# Tuning a minibinder against a Bradyrhizobium HD domain protein

The starting design is an 80-residue helical minibinder that rests mainly its second and third helices against an HD domain-containing protein from an unclassified Bradyrhizobium. All structures and changes in binding here are computed predictions, not measurements.

Target sequence: MLTVVDADFLVKQYLGDTPRANHSRFVAHIMRELAPTFSASADLWEVVGLCHDLDYFHTSNNWSQHGLVTVSWLGDNIPVEAQHAIAAHDHRTGVQADTALADVLKTADAVAVIDERLGRAAILDADRTDSYAALRRQLG

Starting binder: MEPSKRQKTVLKFVKKVAKFLNKKKEELAETGGDSSEIIDAFDFLISTFERVSGYLSSHDFIEFIKSIFKNEDFQDFLEQ

Predicted complex (target, then binder):
Amino acid sequence: MLTVVDADFLVKQYLGDTPRANHSRFVAHIMRELAPTFSASADLWEVVGLCHDLDYFHTSNNWSQHGLVTVSWLGDNIPVEAQHAIAAHDHRTGVQADTALADVLKTADAVAVIDERLGRAAILDADRTDSYAALRRQLG
Amino acid sequence: MEPSKRQKTVLKFVKKVAKFLNKKKEELAETGGDSSEIIDAFDFLISTFERVSGYLSSHDFIEFIKSIFKNEDFQDFLEQ
Repeated sequence: MLTVVDADFLVKQYLGDTPRANHSRFVAHIMRELAPTFSASADLWEVVGLCHDLDYFHTSNNWSQHGLVTVSWLGDNIPVEAQHAIAAHDHRTGVQADTALADVLKTADAVAVIDERLGRAAILDADRTDSYAALRRQLG
Repeated sequence: MEPSKRQKTVLKFVKKVAKFLNKKKEELAETGGDSSEIIDAFDFLISTFERVSGYLSSHDFIEFIKSIFKNEDFQDFLEQ
């Protein structure tokens, strides 16, 4: 089973030093913070967040495979529930998100997209500027 | 089935979140430019909040929303 350290290495390897890597780490942080509310493994949920977009650049011309390629790369190194959540996180795969893990992953992903865009548009996100800066400082 | 007091509170809270997210979506559309990814993210949040509310108590769902939205004005809106 992948550890958080293993997953972070994969983020560096597949996503490099790009905004998509930062996005994945932000999703992972949200997932880890939310896991106790569902009595779930914080380490597993963080791994799922880190890994959910590993195939982003590989699937840029075939978004219906986005998430499925990641699952094929990771295989049995993540539990079946995590495989399902990553496959389901993009609706274009046709895999139905019908578990807490899958729905929370989609939620964290959407929150991260909104924060990334609104945090850079001061007019559109003035209300969150101080909170966003504090969160980004904690993430490093 | 009869909605319990807790179910009514959760439904009202979900509707407030959806109303807030739709307002932000409309404001983004008015600023022009290509906002399709952000608009899709808002639509995703609206659809997933209802599903997530089914997994949690009303208190835990409110805390879930507060923990992922650290915008002070949004949290004030949710507490009204």

The binder's L45, F64 and I68 cover a largely hydrophobic patch around target L34, F38, T107 and V111, flanked by salt bridges. Residues belong to the binder unless marked as the target's. Each candidate is made from, and compared with, the parent: the best design so far.

## V52A and D73E

V52 in helix 2 touches target F38 and D103, while D73 in helix 4 has no steady contact. What do V52A and D73E do?

The candidate comes out behind in the prediction, with no reliable placement on the target. Alanine may leave a gap beside target F38.

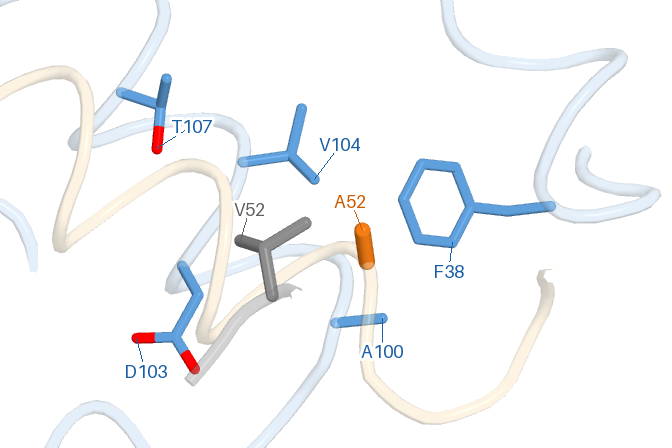
V52A overlaid on the parent's pose near target F38 and D103, with the old side chain gray, the new orange and target residues blue. Each close-up shows one of several predicted models, with close polar atoms joined by dashes; the text goes by what most predictions agree on, which may be fewer bonds.

## L45A and N71D

L45 in helix 2 lies against target T107, A110 and V111; N71 has no steady partner. How do L45A and N71D fare?

The pair is inferior by the score, and its docking is uncertain. Trimming leucine probably removes buried hydrophobic surface.

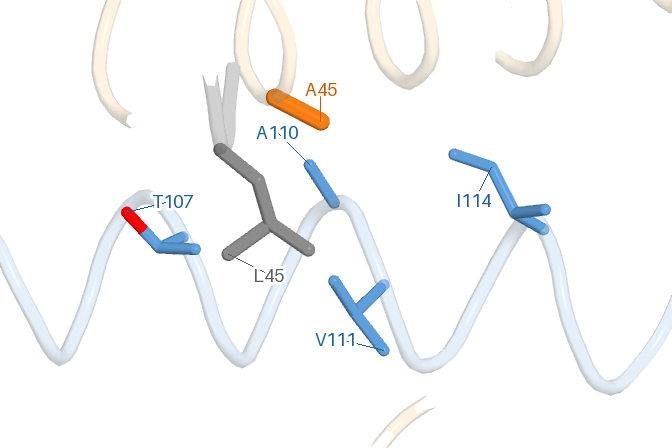
L45A beside target T107, A110 and V111.

## T48L and K70A

T48 touches target K106 and hydrogen-bonds to target T107, while loop residue K70 pairs with target E33. What follows from T48L and K70A?

The prediction puts this candidate behind, without a dependable pose. Neither new side chain can make the old polar bond, and either loss could matter.

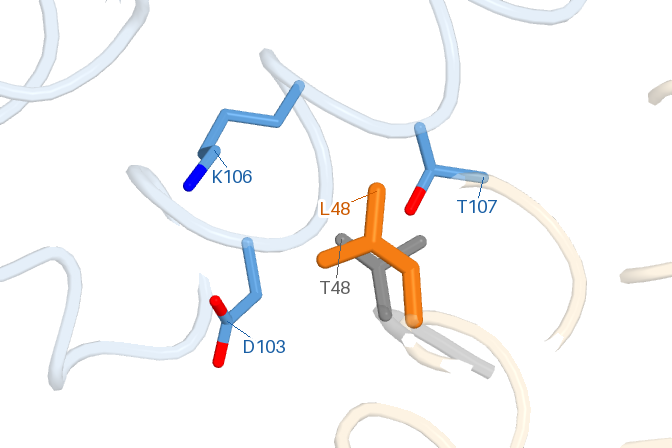
T48L near target D103, K106 and T107.

## L56M and S67K

Loop residue L56 covers target T37 and F38, and S67 grazes target L34. Do L56M and S67K help?

By the score they are inferior, and no clear binding arrangement emerges. Methionine's flexibility or lysine's charge may be unwelcome at this hydrophobic patch.

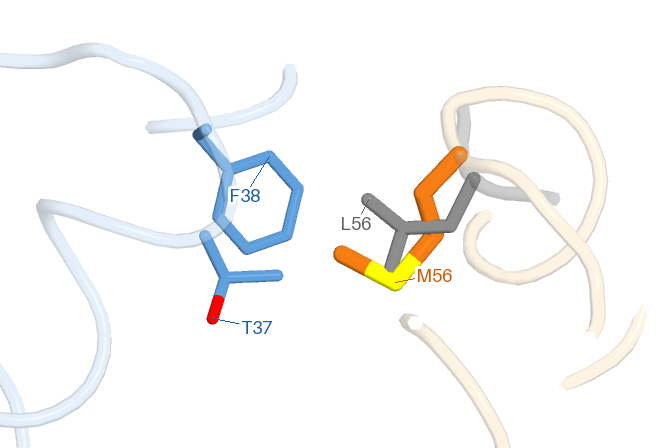
L56M overlaid on the parent's pose beside target T37 and F38.

## L45I and T48V

L45 and T48 both contact target T107, the latter through a hydrogen bond. What happens with the similarly sized replacements L45I and T48V?

They come out behind, and the model cannot place the binder with confidence. Valine lacks threonine's hydroxyl and isoleucine branches closer to the backbone, so lost bonding or altered shape may be responsible.

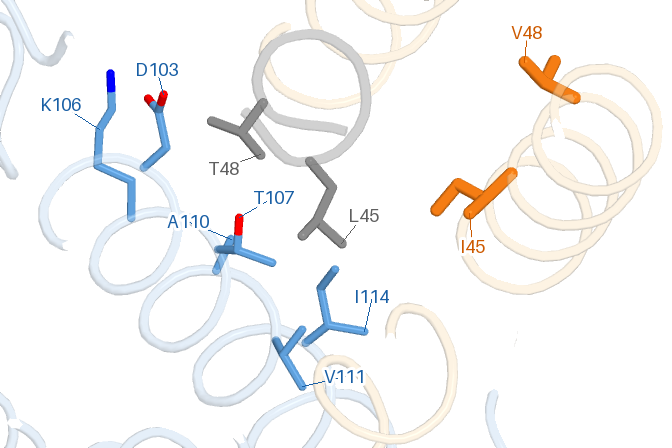
L45I and T48V overlaid on the parent's pose near target K106, T107 and V111.

## R51D, F64K and I68V

R51 forms a salt bridge with target D103. In helix 3, F64 touches target L34, F38, V104 and T107, and I68 touches target L34 and V111. How do R51D, F64K and I68V compare?

This combination is inferior by the score, with its position unresolved. Aspartate could repel target D103, lysine brings charge into a hydrophobic patch, and valine fills less space.

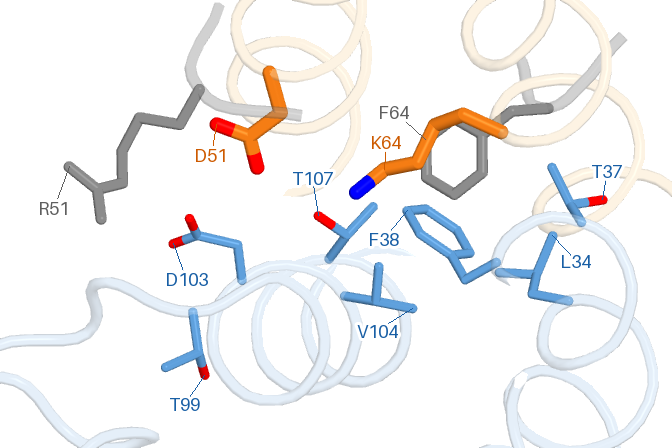
F64K and R51D overlaid on the parent's pose near target L34, F38 and D103.

## Y55W and F69W

Y55 sits against target T99 and A100 and hydrogen-bonds to target D103; F69 makes no lasting contact. What do Y55W and F69W bring?

The candidate falls behind in the prediction and lacks a trustworthy pose. The missing tyrosine hydroxyl or the added bulk could explain it.

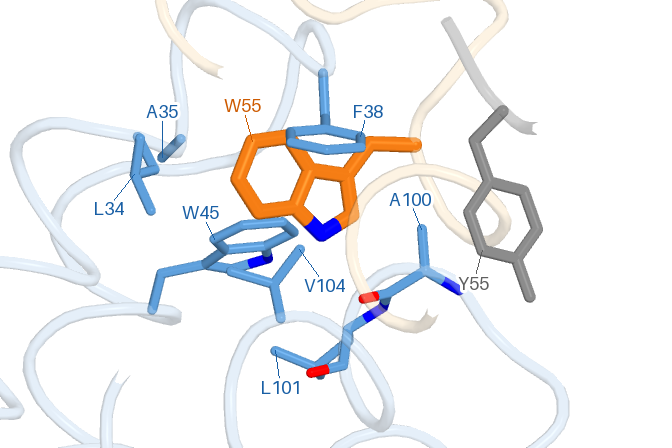
Y55W overlaid on the parent's pose near target F38, A100 and V104.

## T48N

T48, in helix 2, touches target K106 and hydrogen-bonds to target T107. What does T48N do alone?

It comes out ahead in the prediction and becomes the parent. The binder shifts, and N48 bonds to both target T107 and the backbone of target D103. The amide probably suits this polar spot, where the earlier leucine and valine side chains could offer no hydrogen bond.

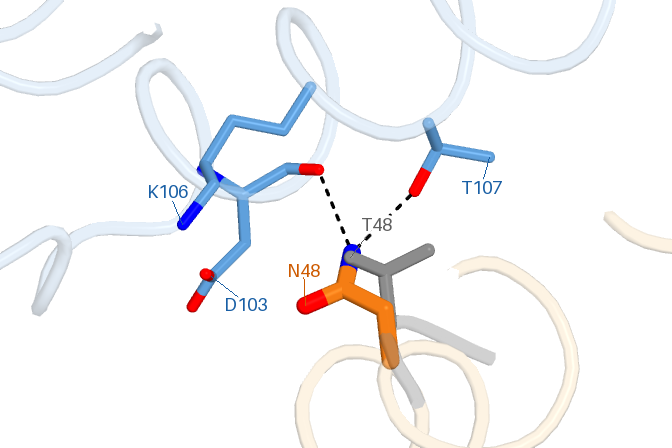
T48N beside target D103, K106 and T107.

## F42I, F44T and I68L

F42 now touches target I114 and L118, F44 touches target K106 and A110, and I68 touches target L34 and V111. Where do F42I, F44T and I68L lead?

The result is far superior by the score, and all three carry forward. In a shifted pose, I42 retains target I114, T44 keeps both partners, and L68 meets target T107 and V111. E37 gains a salt bridge to target R20, while L45 trades target T107 and A110 for target I114. Smaller side chains may let helix 2 settle better, though no single mutation can take the credit.

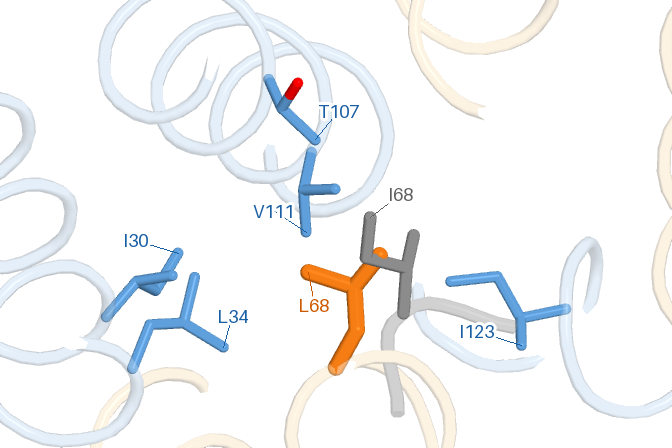
I68L among target L34, T107 and V111.

## T44W, Q75W and L78R

T44 contacts target K106 and A110. In helix 4, Q75 hydrogen-bonds to target R120 and L78 leans on target D115. What about T44W, Q75W and L78R?

They land far behind in the prediction. The binder moves: W44 touches target K106 and T107, but W75 and R78 have no steady partners. L45 leaves target V111 and I114, and N48 loses its bond to the target backbone, suggesting a disturbance that reaches the interface's center.

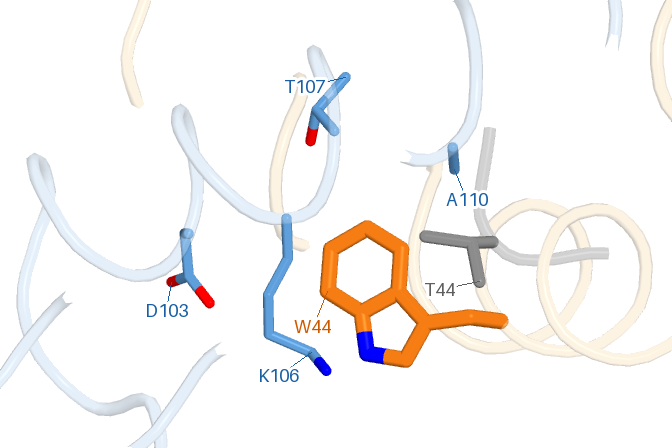
T44W near target K106, T107 and A110.

## L78I

L78 rests against target D115. Does exchanging it for its isomer, L78I, matter?

By the score, this candidate is far inferior. The pose changes, I78 makes no steady contact, and L68 loses target V111. Branching near the backbone may unsettle helix 4, although the contacts hardly explain so large an effect.

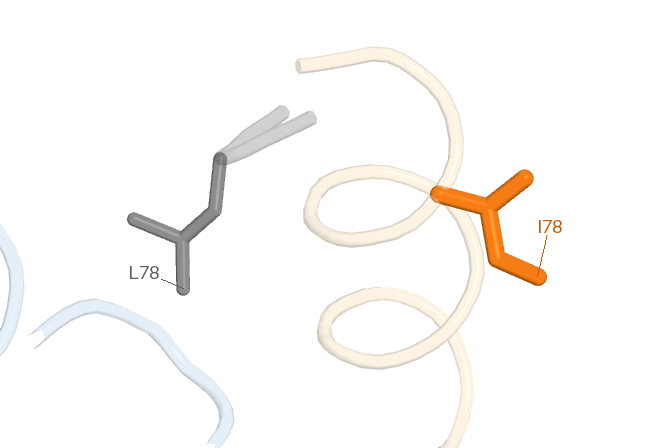
L78I, with the parent overlaid on the candidate's pose.

## I62S, F69Y and L78T

I62 and F69 in helix 3 touch target L139 and I123 respectively, and L78 touches target D115. How do I62S, F69Y and L78T perform?

The prediction places them behind the parent. Y69 keeps target I123 and adds contact and a backbone hydrogen bond with target Y132, while T78 meets target F26. However, S62 only brushes target L139 and L68 loses target T107, losses that may outweigh the gains.

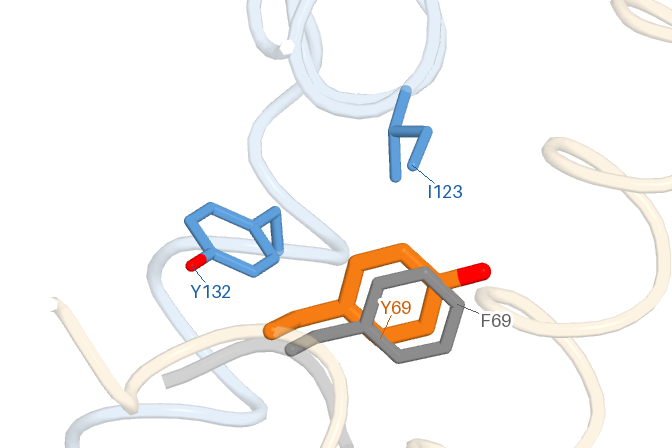
F69Y beside target I123 and Y132.

## I38L and S57N

I38 in helix 2 contacts target V113, R117 and L118; loop residue S57 has no steady partner. What comes of I38L and S57N?

The pair is superior by the score and gives the new parent. L38 exchanges target V113 for target I114 and keeps the other contacts, while N57 remains unengaged. Leucine's fit is a plausible cause, but it is not tested alone.

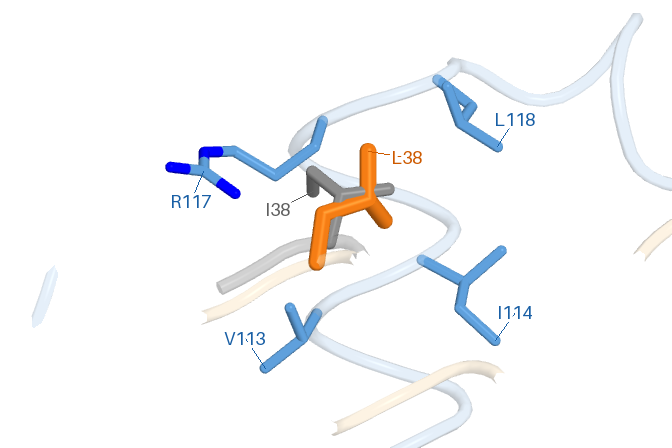
I38L among target V113, I114, R117 and L118.

## L45A, S67I and N71P

L45 lies against target V111 and I114. S67 skims target E33 and L34, and N71 just reaches target L124. What is the effect of L45A, S67I and N71P?

This candidate comes out behind in the prediction. I67 engages its neighbors more fully, and F49 and V52 gain contacts, but A45 scarcely reaches target A110 and I114, and L68 loses target T107. Lost leucine packing or proline's constraint on helix 4 may be the cost.

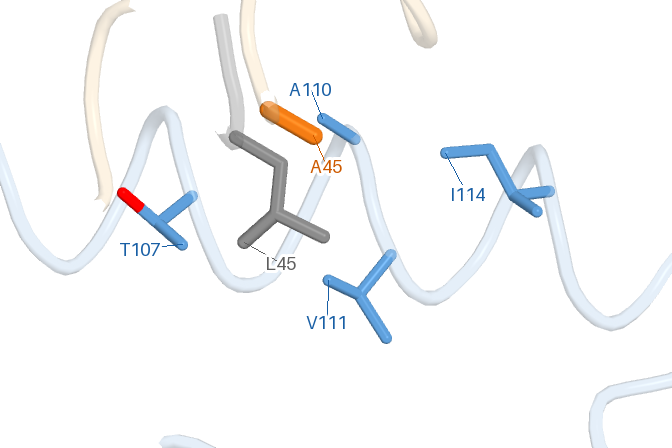
L45A near target A110, V111 and I114.

## D40E and L45A

D40 in helix 2 brushes target H91, while L45 covers target V111 and I114. How does D40E fare together with L45A?

The combination is far inferior by the score. Both new side chains make only glancing contact, and the binder shifts, separating helix 1 residues T9 and F13 from target L135 and Y132. L45 probably helps anchor the pose, though it is never mutated alone.

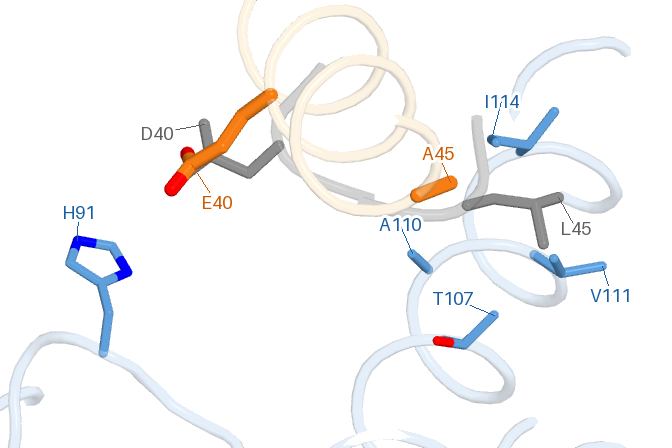
L45A and D40E near target H91, A110 and I114.

## S35T

S35 sits in a loop with no steady target contact. Does S35T change anything?

It leaves the candidate behind in the prediction. T35 also lacks a partner, yet the binder moves. L45, V52 and Y55 gain contacts, while T9 and F13 lose contacts and E37 loses its salt bridge to target R20. The extra methyl may act indirectly through the loop's shape.

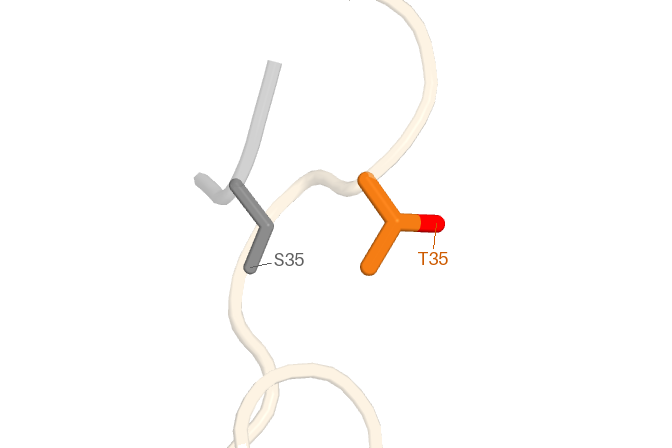
S35T, with the parent overlaid on the candidate's pose.

## What this target wants

The best design carries I38L, F42I, F44T, T48N, S57N and I68L. It comes out far ahead of the start, with a confidently predicted interface.

Final binder: MEPSKRQKTVLKFVKKVAKFLNKKKEELAETGGDSSELIDAIDTLISNFERVSGYLNSHDFIEFIKSLFKNEDFQDFLEQ

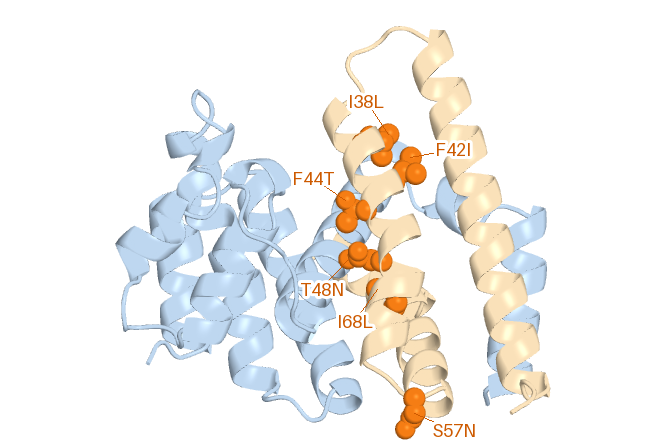
The final complex, with the target pale blue, the binder pale orange and side chains changed from the start shown as orange spheres.

The predictions favor aliphatic side chains at binder positions 38, 42 and 45 around target I114, with L68 against target T107 and V111 and a small threonine at 44. V52, L56 and F64 provide hydrophobic cover for target F38. Helix 1 extends the interface to target Y132 and L135, and helix 4 to target F26.

Around these patches, they favor matched polar groups: N48 bonding to target T107 and D103, R51 and Y55 engaging target D103, E37 pairing with target R20 and R117, and K70 with target E33.

They disfavor replacing L78 and, on evidence from combined mutations, shrinking L45, putting charge at 64, making 48 nonpolar or adding tryptophans at the sites tried. Even conservative mutations such as L78I and S35T can shift the modelled pose and cost contacts elsewhere.